Researcher: The target is DNA-binding protein, and the binder is a nanobody. Each chain is numbered sequentially as shown.

Target: MSEILTPKEVQKKYDWSYMTWYRKREECLVSPYKDAIVMESQRRCHVKAKRFEEFLEWKSQQIYNEQFGLV

Starting nanobody: EVQLVESGGGLVQTGDSLRLSCAASGSISFKFFAAWFRQAPGKQRELVARVNIGGEAAYADFAKVRFTISRDTAKQTVYLQMSSLRPEDTAVYYCAVIVNEDFYWGQGTQVTVSS

Predicted complex (target, then binder):
């Protein structure tokens, strides 16, 4: 079951500023996980919570692979 | 949003054990990736151990027998258990964490191993 969140609910869940949320949303929209962000109008969107969590984990795994590589 | 504080370093003798801790200030209620790095004077920083989001650990060659990385998500803490310490393990040890795409470093804790 997929929970739906508003942008303010996302910010509260992750303890993010608006600017941090905005950057993460923009990254998500150009990723394979862009369907996590559903535009309801020009000014409103909702977030599929589980899909967005998958995006964050996917992106975090890439950072881990790049930064925590063993020789 | 998150600050990491390392502890448990100090002066020990060859053959001793130490457990390093890295506690997160603030709330990390999410799964996270973690690693320990070290840097000796005049040398480049090097990875010691890492743990994937699912709990799988990996180690540098010099560490894979003597060191163990672990984490306690309830306490928001990452550990490095070091055994059979040698003078060449002398370094500042840093923890690092990735949470929801954000990368955090600790300030480091000194480990000094005398012969």

Modeller: Both the structures and the outcomes here are computed, not measured: a model predicts each interface and scores how binding should change.

Researcher: Begin with N52->D in CDR2 plus E101->G in CDR3. What do the old residues do?

Modeller: N52 packs against the target's Y64 and bonds to it through its backbone. E101 forms a salt bridge with K24 and rests on K59 and I63, but sits near E27, which is also negative. Its backbone also bonds to S60. The variant scores far above the start, so both substitutions are carried forward. D52 keeps only the packing on Y64, while G101 bonds to K24 and S60 through its backbone. Removing the like charge beside E27 may help, though the pair can't be separated.

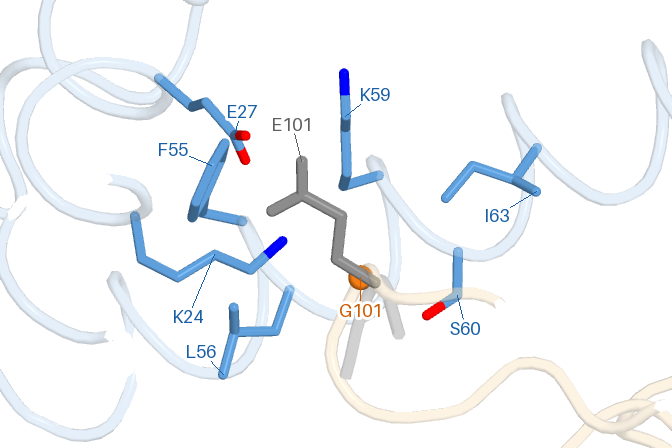
E101->G beside the target's K24, E27, K59, S60 and I63, with the old side chain gray, the new one orange and the target's residues blue. Each close-up shows one of several predicted models, with close polar atoms joined by dashes; a bond that most other predictions lack is treated as absent in the text.

Researcher: Next, F33->K, V51->N, G101->E and F103->W together.

Modeller: In the working design, F33 in CDR1 lies on S60, Q61 and Y64 of the target, and F103 in CDR3 covers I63, Q67 and F68. V51 makes only slight contact with Y64, and G101 has its backbone bonds. This variant scores far below the working design, which stays. The model finds no placement it trusts, so there are no new contacts to read. A charged lysine in place of F33's greasy ring is a plausible part of the cost.

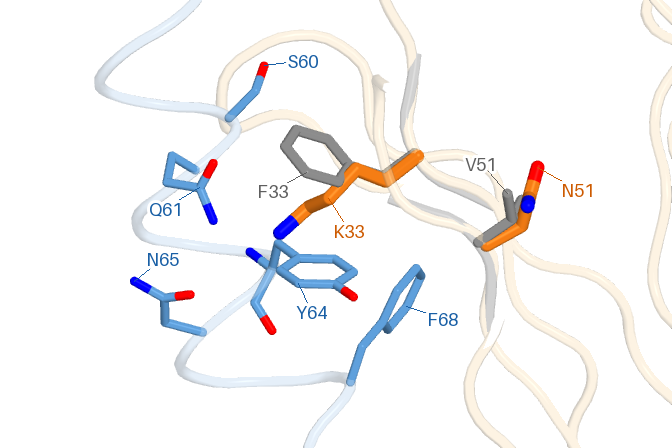
F33->K plus V51->N, laid onto the earlier design's pose, near the target's S60, Q61, Y64 and F68.

Researcher: What about A34->Y, R50->G and I98->L?

Modeller: A34 in CDR1 only grazes the target's F68. R50 in CDR2 does much more: it hydrogen-bonds to Y64 and to the backbone of F68, and packs on Y64, F68 and L70. I98 in CDR3 sits among S60, I63, Y64 and F68. The result lands far below the working design, and nothing is kept. G50 has almost no contact left, Y34 finds no lasting one, and L98 loses F68. Glycine has no side chain to replace arginine's bonds, which probably hurts, but three changes are mixed here.

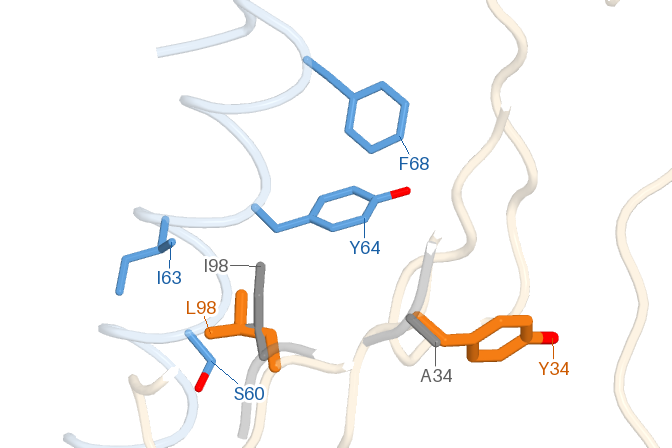
I98->L plus A34->Y, with the target's S60, I63, Y64 and F68.

Researcher: Try F33->L, R50->L, A96->V and F103->Y.

Modeller: Three of these positions are familiar: F33 on S60, Q61 and Y64; R50 with its bonds and packing; F103 on I63, Q67 and F68. The fourth, A96 in CDR3, touches the target's F68. Again the score falls far below, and the working design is unchanged. L33 loses Q61, L50 keeps only packing on Y64 and F68, V96 has no steady contact, and Y103 holds only I63. Leucine cannot hydrogen-bond through its side chain as arginine does, a likely share of the loss.

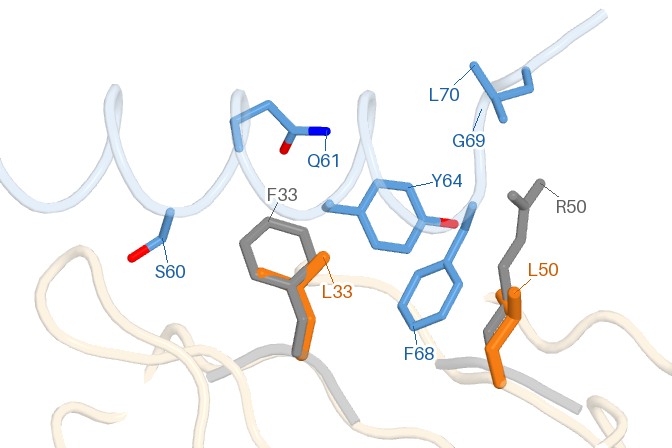
R50->L plus F33->L, with the target's Y64, F68, L70, S60 and Q61.

Researcher: Now I98->Y plus D102->Q, both in CDR3.

Modeller: I98 packs on S60, I63, Y64 and F68, while D102 forms salt bridges with the target's R23 and K24. The variant scores far below the working design and is dropped. Its predicted interface is too uncertain to show what either new residue does. Tyrosine's polar hydroxyl may suit this greasy patch poorly, but the contacts can't confirm that.

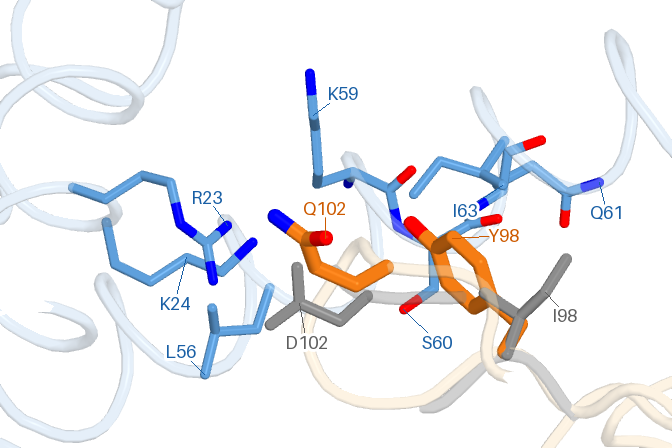
I98->Y plus D102->Q, laid onto the earlier design's pose, near the target's R23, K24, S60 and I63.

Researcher: And I98->F, D102->N and F103->Q?

Modeller: The old residues are the same I98 and D102, plus F103 on I63, Q67 and F68. This one scores above the working design, and all three substitutions are carried forward. F98 gives up S60 but reaches Q67 while staying on I63, Y64 and F68. N102 keeps a hydrogen bond to K24, and Q103 bonds to Q67 while resting on I63. The larger aromatic ring at 98 probably suits its greasy neighbors, though no single change can claim the gain.

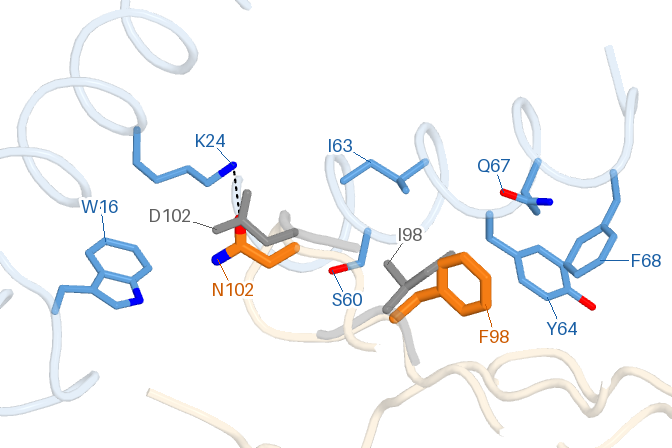
I98->F plus D102->N, with the target's K24, I63, Y64, Q67 and F68.

Researcher: Does anything change with K31->R, E56->T and N102->D?

Modeller: K31 in CDR1 forms a salt bridge with the target's E57, E56 in CDR2 has no steady contact, and N102 hydrogen-bonds to K24. The variant scores about level with the working design, which therefore stays. R31 keeps the salt bridge and adds packing on E57, T56 remains idle, and D102 swaps the hydrogen bond for a salt bridge. Charge is preserved at 31 and K24 still has a partner, which fits a result with little movement.

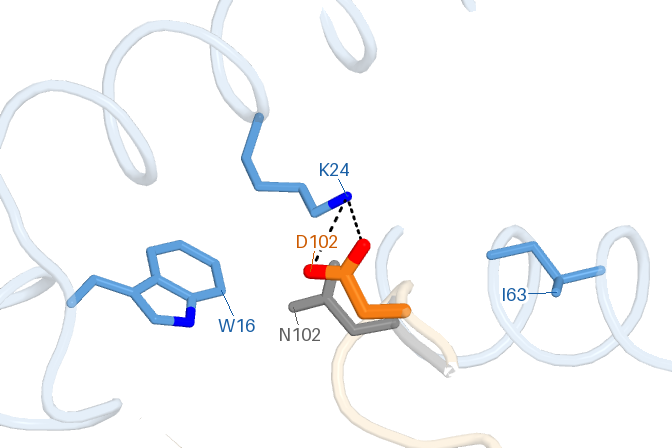
N102->D, with the target's K24, I63 and W16.

Researcher: Consider F33->H plus G101->F.

Modeller: F33 packs on S60, Q61 and Y64. G101 bonds through its backbone to the target's K24, S60 and L56. The score drops far below, and neither substitution is kept. The prediction offers no dependable arrangement for H33 or F101. A bulky ring where glycine sat may crowd the backbone contacts, but that is only an inference.

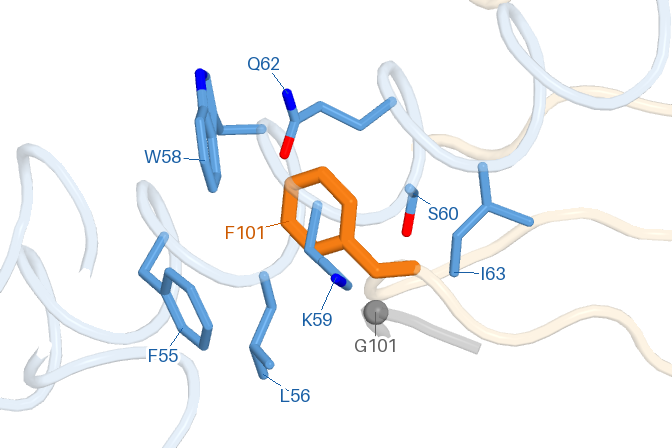
G101->F, laid onto the earlier design's pose, near the target's L56, K59, S60 and I63.

Researcher: What do K31->I, F98->V and Q103->D do?

Modeller: The starting contacts are K31's salt bridge with E57, F98's packing on I63, Y64, Q67 and F68, and Q103's hold on I63 and Q67. The variant scores below the working design, so none is carried forward. I31 has no steady contact, V98 loses Y64 and Q67 but regains S60, and D103 keeps only I63. Isoleucine has no charge to offer E57, and valine is smaller than phenylalanine; either could contribute.

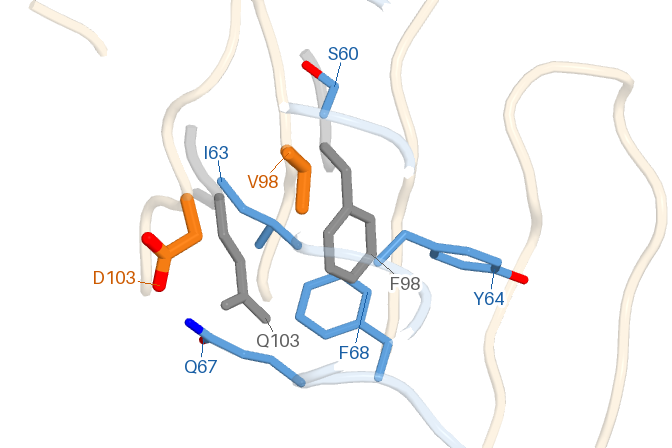
F98->V plus Q103->D, with the target's I63, Y64, Q67 and F68.

Researcher: Now I28->T, K31->R, E56->T and Q103->M.

Modeller: I28 in CDR1 and E56 have no steady contact, K31 pairs with E57, and Q103 touches I63 and bonds to Q67. Here the score rises above the working design, and all four substitutions are carried forward. T28 now packs on the target's K13, R31 holds E57 by both charge and packing, T56 is still idle, and M103 packs on Q67 without the hydrogen bond. The added contacts at 28 and 31 may help, but the four effects are not isolated.

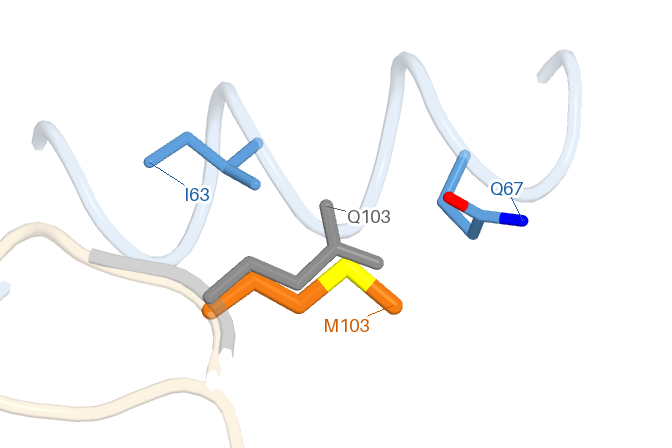
Q103->M, with the target's I63 and Q67.

Researcher: Next come F33->W, R50->M, F98->Y and V99->L.

Modeller: F33 and F98 supply aromatic packing, the first on S60, Q61 and Y64, the second on I63, Y64, Q67 and F68. R50 bonds to Y64 and packs on Y64, F68 and L70; V99 in CDR3 just brushes S60. The variant scores far below the working design and goes no further. With no reliable pose, the new contacts remain unknown. Methionine's lack of charge at 50 is one possible cost among four changes.

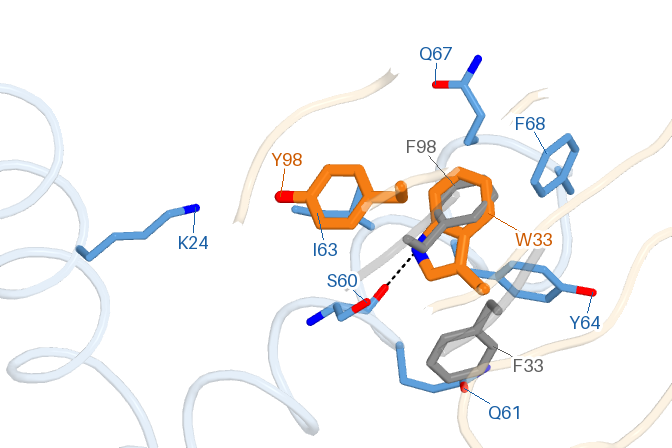
F98->Y plus F33->W, with the target's S60, I63, Y64, Q67 and F68.

Researcher: How about A34->L, I53->H and G101->T?

Modeller: A34 makes light contact with Y64, I53 in CDR2 packs on the target's E57, and G101 holds K24, S60 and L56 through its backbone. The outcome is far below, and the working design stands. The model cannot place the altered loops with confidence, so the contacts don't show which substitution matters.

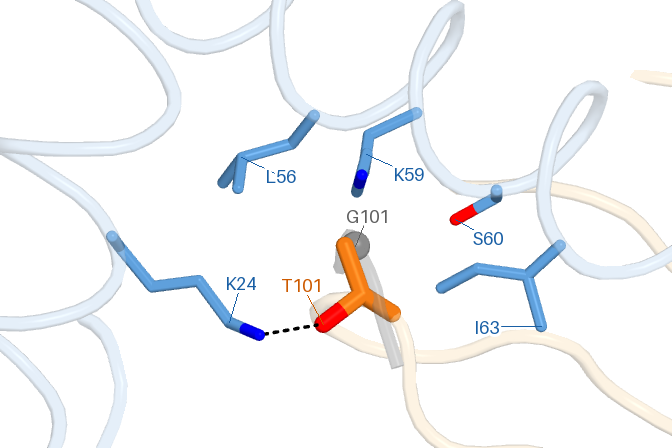
G101->T, with the target's K24, L56, K59, S60 and I63.

Researcher: Then R50->L, N100->G and G101->H.

Modeller: R50 keeps its bond and packing at Y64. N100 in CDR3 packs on the target's Y14 and bonds to S60 through its backbone, beside G101 with its own backbone bonds. This variant, too, scores far below, and nothing is kept. The predicted pose is untrustworthy. Losing arginine's hydrogen-bonding side chain is a reasonable suspect, though not an isolated one.

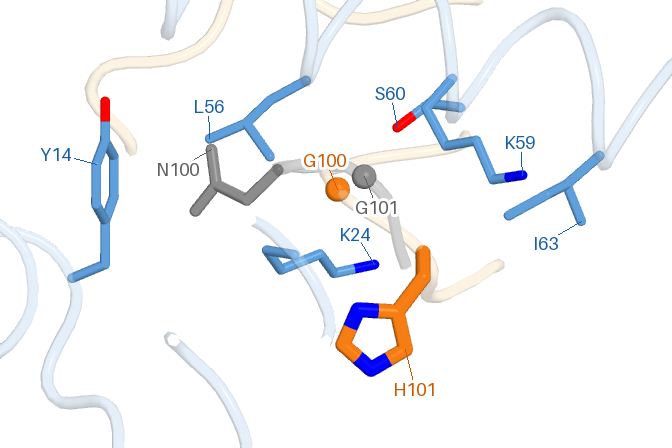
G101->H plus N100->G, with the target's Y14, K24, L56 and S60.

Researcher: F98->I plus N100->Y?

Modeller: F98 covers I63, Y64, Q67 and F68, and N100 has its Y14 packing and S60 backbone bond. The pair scores below the working design, which remains. I98 trades Q67 for S60, and Y100 keeps Y14 but loses the bond to S60. Elsewhere, R31 lets go of E57. Isoleucine's smaller, non-aromatic side chain may fill the site less well.

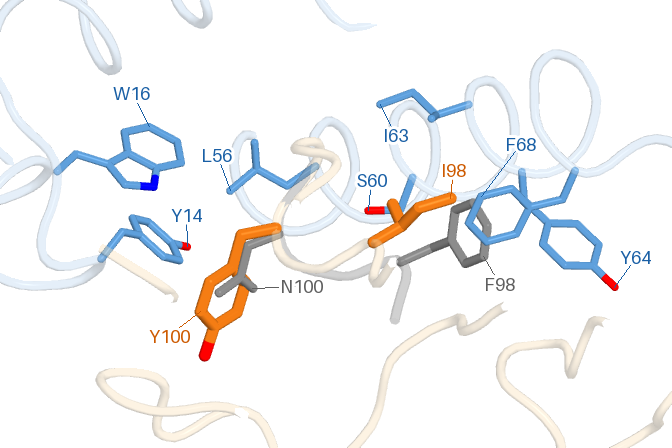
F98->I plus N100->Y, with the target's Y14, S60, I63, Y64 and F68.

Researcher: What follows from R31->E plus F33->T?

Modeller: R31 pairs with E57 and packs on it; F33 lies on S60, Q61 and Y64. The score comes out far below, so both are rejected. E31 has no steady contact, and T33 touches only F68. E1 gains bonds to S17 and T20, but they don't make up the difference. A negative residue facing E57 should repel it, and threonine is much smaller than phenylalanine.

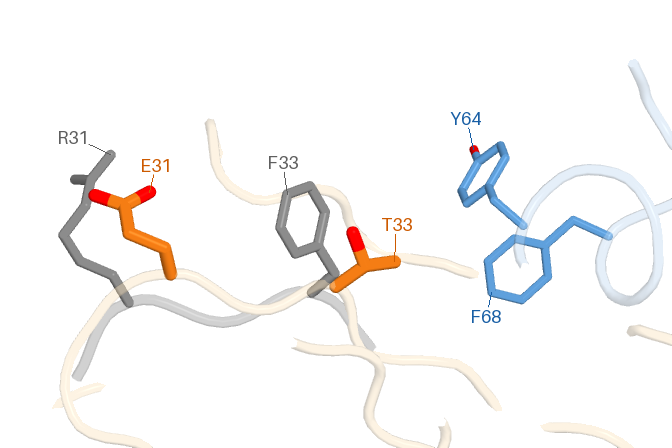
F33->T plus R31->E, with the old binder laid onto the new pose and the target's Y64 and F68 drawn.

Researcher: And D52->E plus V99->S?

Modeller: D52 packs on the target's Y64, and V99 barely reaches S60. The variant scores below the working design and is not adopted. E52 and S99 make the same listed contacts as before, so the contacts don't explain the drop.

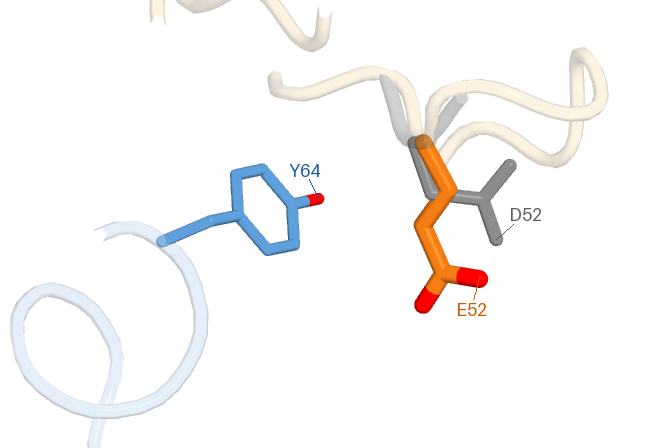
D52->E, with the target's Y64.

Researcher: Take R31->Y, R50->K, V99->P and G101->K.

Modeller: That changes the E57 salt bridge, the bond and packing around Y64, the light touch on S60, and the backbone bonds to K24, S60 and L56. The score is far below, and the working design holds. No convincing pose emerges. A lysine at 101 would bring positive charge towards the target's K24, a likely problem, but it is one of four changes.

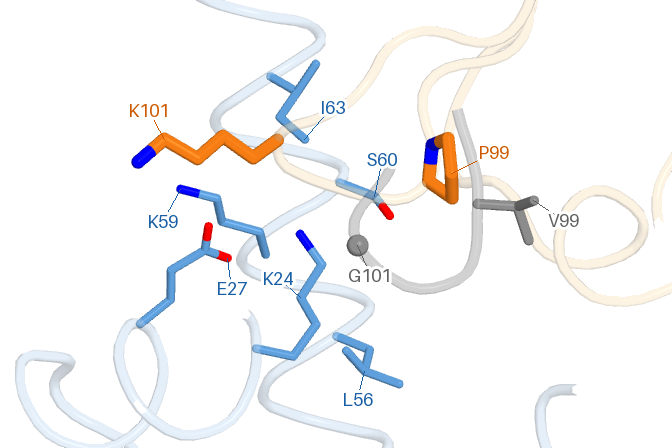
G101->K plus V99->P, laid onto the earlier design's pose, near the target's K24, L56, K59 and S60.

Researcher: And F33->Y plus D52->A?

Modeller: F33 packs on S60, Q61 and Y64, and D52 on Y64. The pair scores below the working design, so neither is adopted. Y33 and A52 keep those same contacts, and E1 even gains a backbone bond to Y14. The listed contacts give no reason for the loss.

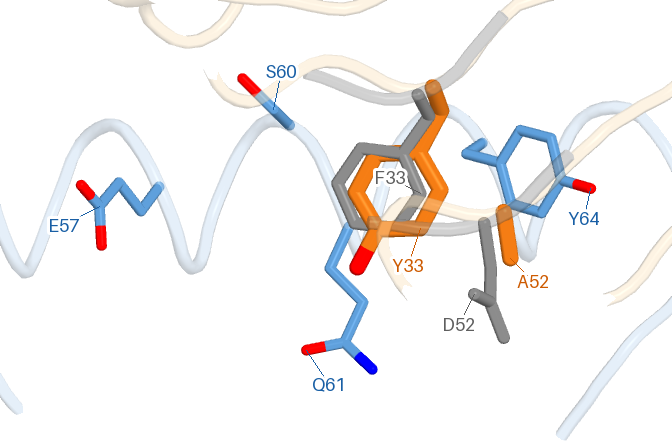
F33->Y plus D52->A, with the target's S60, Q61, Y64 and E57.

Researcher: Which design finishes best?

Modeller: The one with I28->T, K31->R, E56->T and Q103->M added to the earlier gains. It scores far above the start, and its predicted interface is confident.

Final nanobody: EVQLVESGGGLVQTGDSLRLSCAASGSTSFRFFAAWFRQAPGKQRELVARVDIGGTAAYADFAKVRFTISRDTAKQTVYLQMSSLRPEDTAVYYCAVFVNGNMYWGQGTQVTVSS

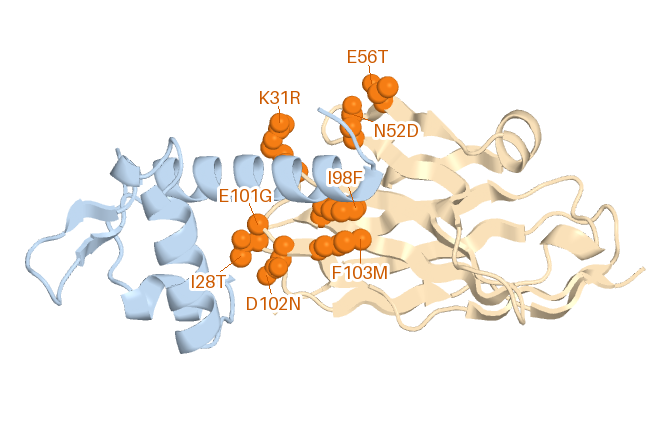
The whole final complex, with the target pale blue, the binder pale orange and the side chains that differ from the start as orange spheres.

Researcher: So what does this target want from a binder?

Modeller: The predictions favor an aromatic, greasy core against the helix carrying S60, I63, Y64, Q67 and F68. Keep F at 33: K, L, H, W, T and Y all come in variants that score lower. F also looks best at 98, where I, L, V and Y do worse. Keep R at 50, since every variant with G, L, M or K there falls far below; its long, charged side chain both bonds and packs.

Around that core, position 31 favors a positive residue facing E57, with K or R preferred to I, E or Y. Position 101 favors G, whose backbone meets K24, S60 and L56; avoid side chains there, whether charged, polar or bulky. At 102, D and N both serve K24. At 103, Q and M appear in the gains, whereas W, Y and D appear in losses. D at 52 and N at 100 are also worth keeping. Most substitutions were tested in company, so these are leanings from predictions, not isolated effects.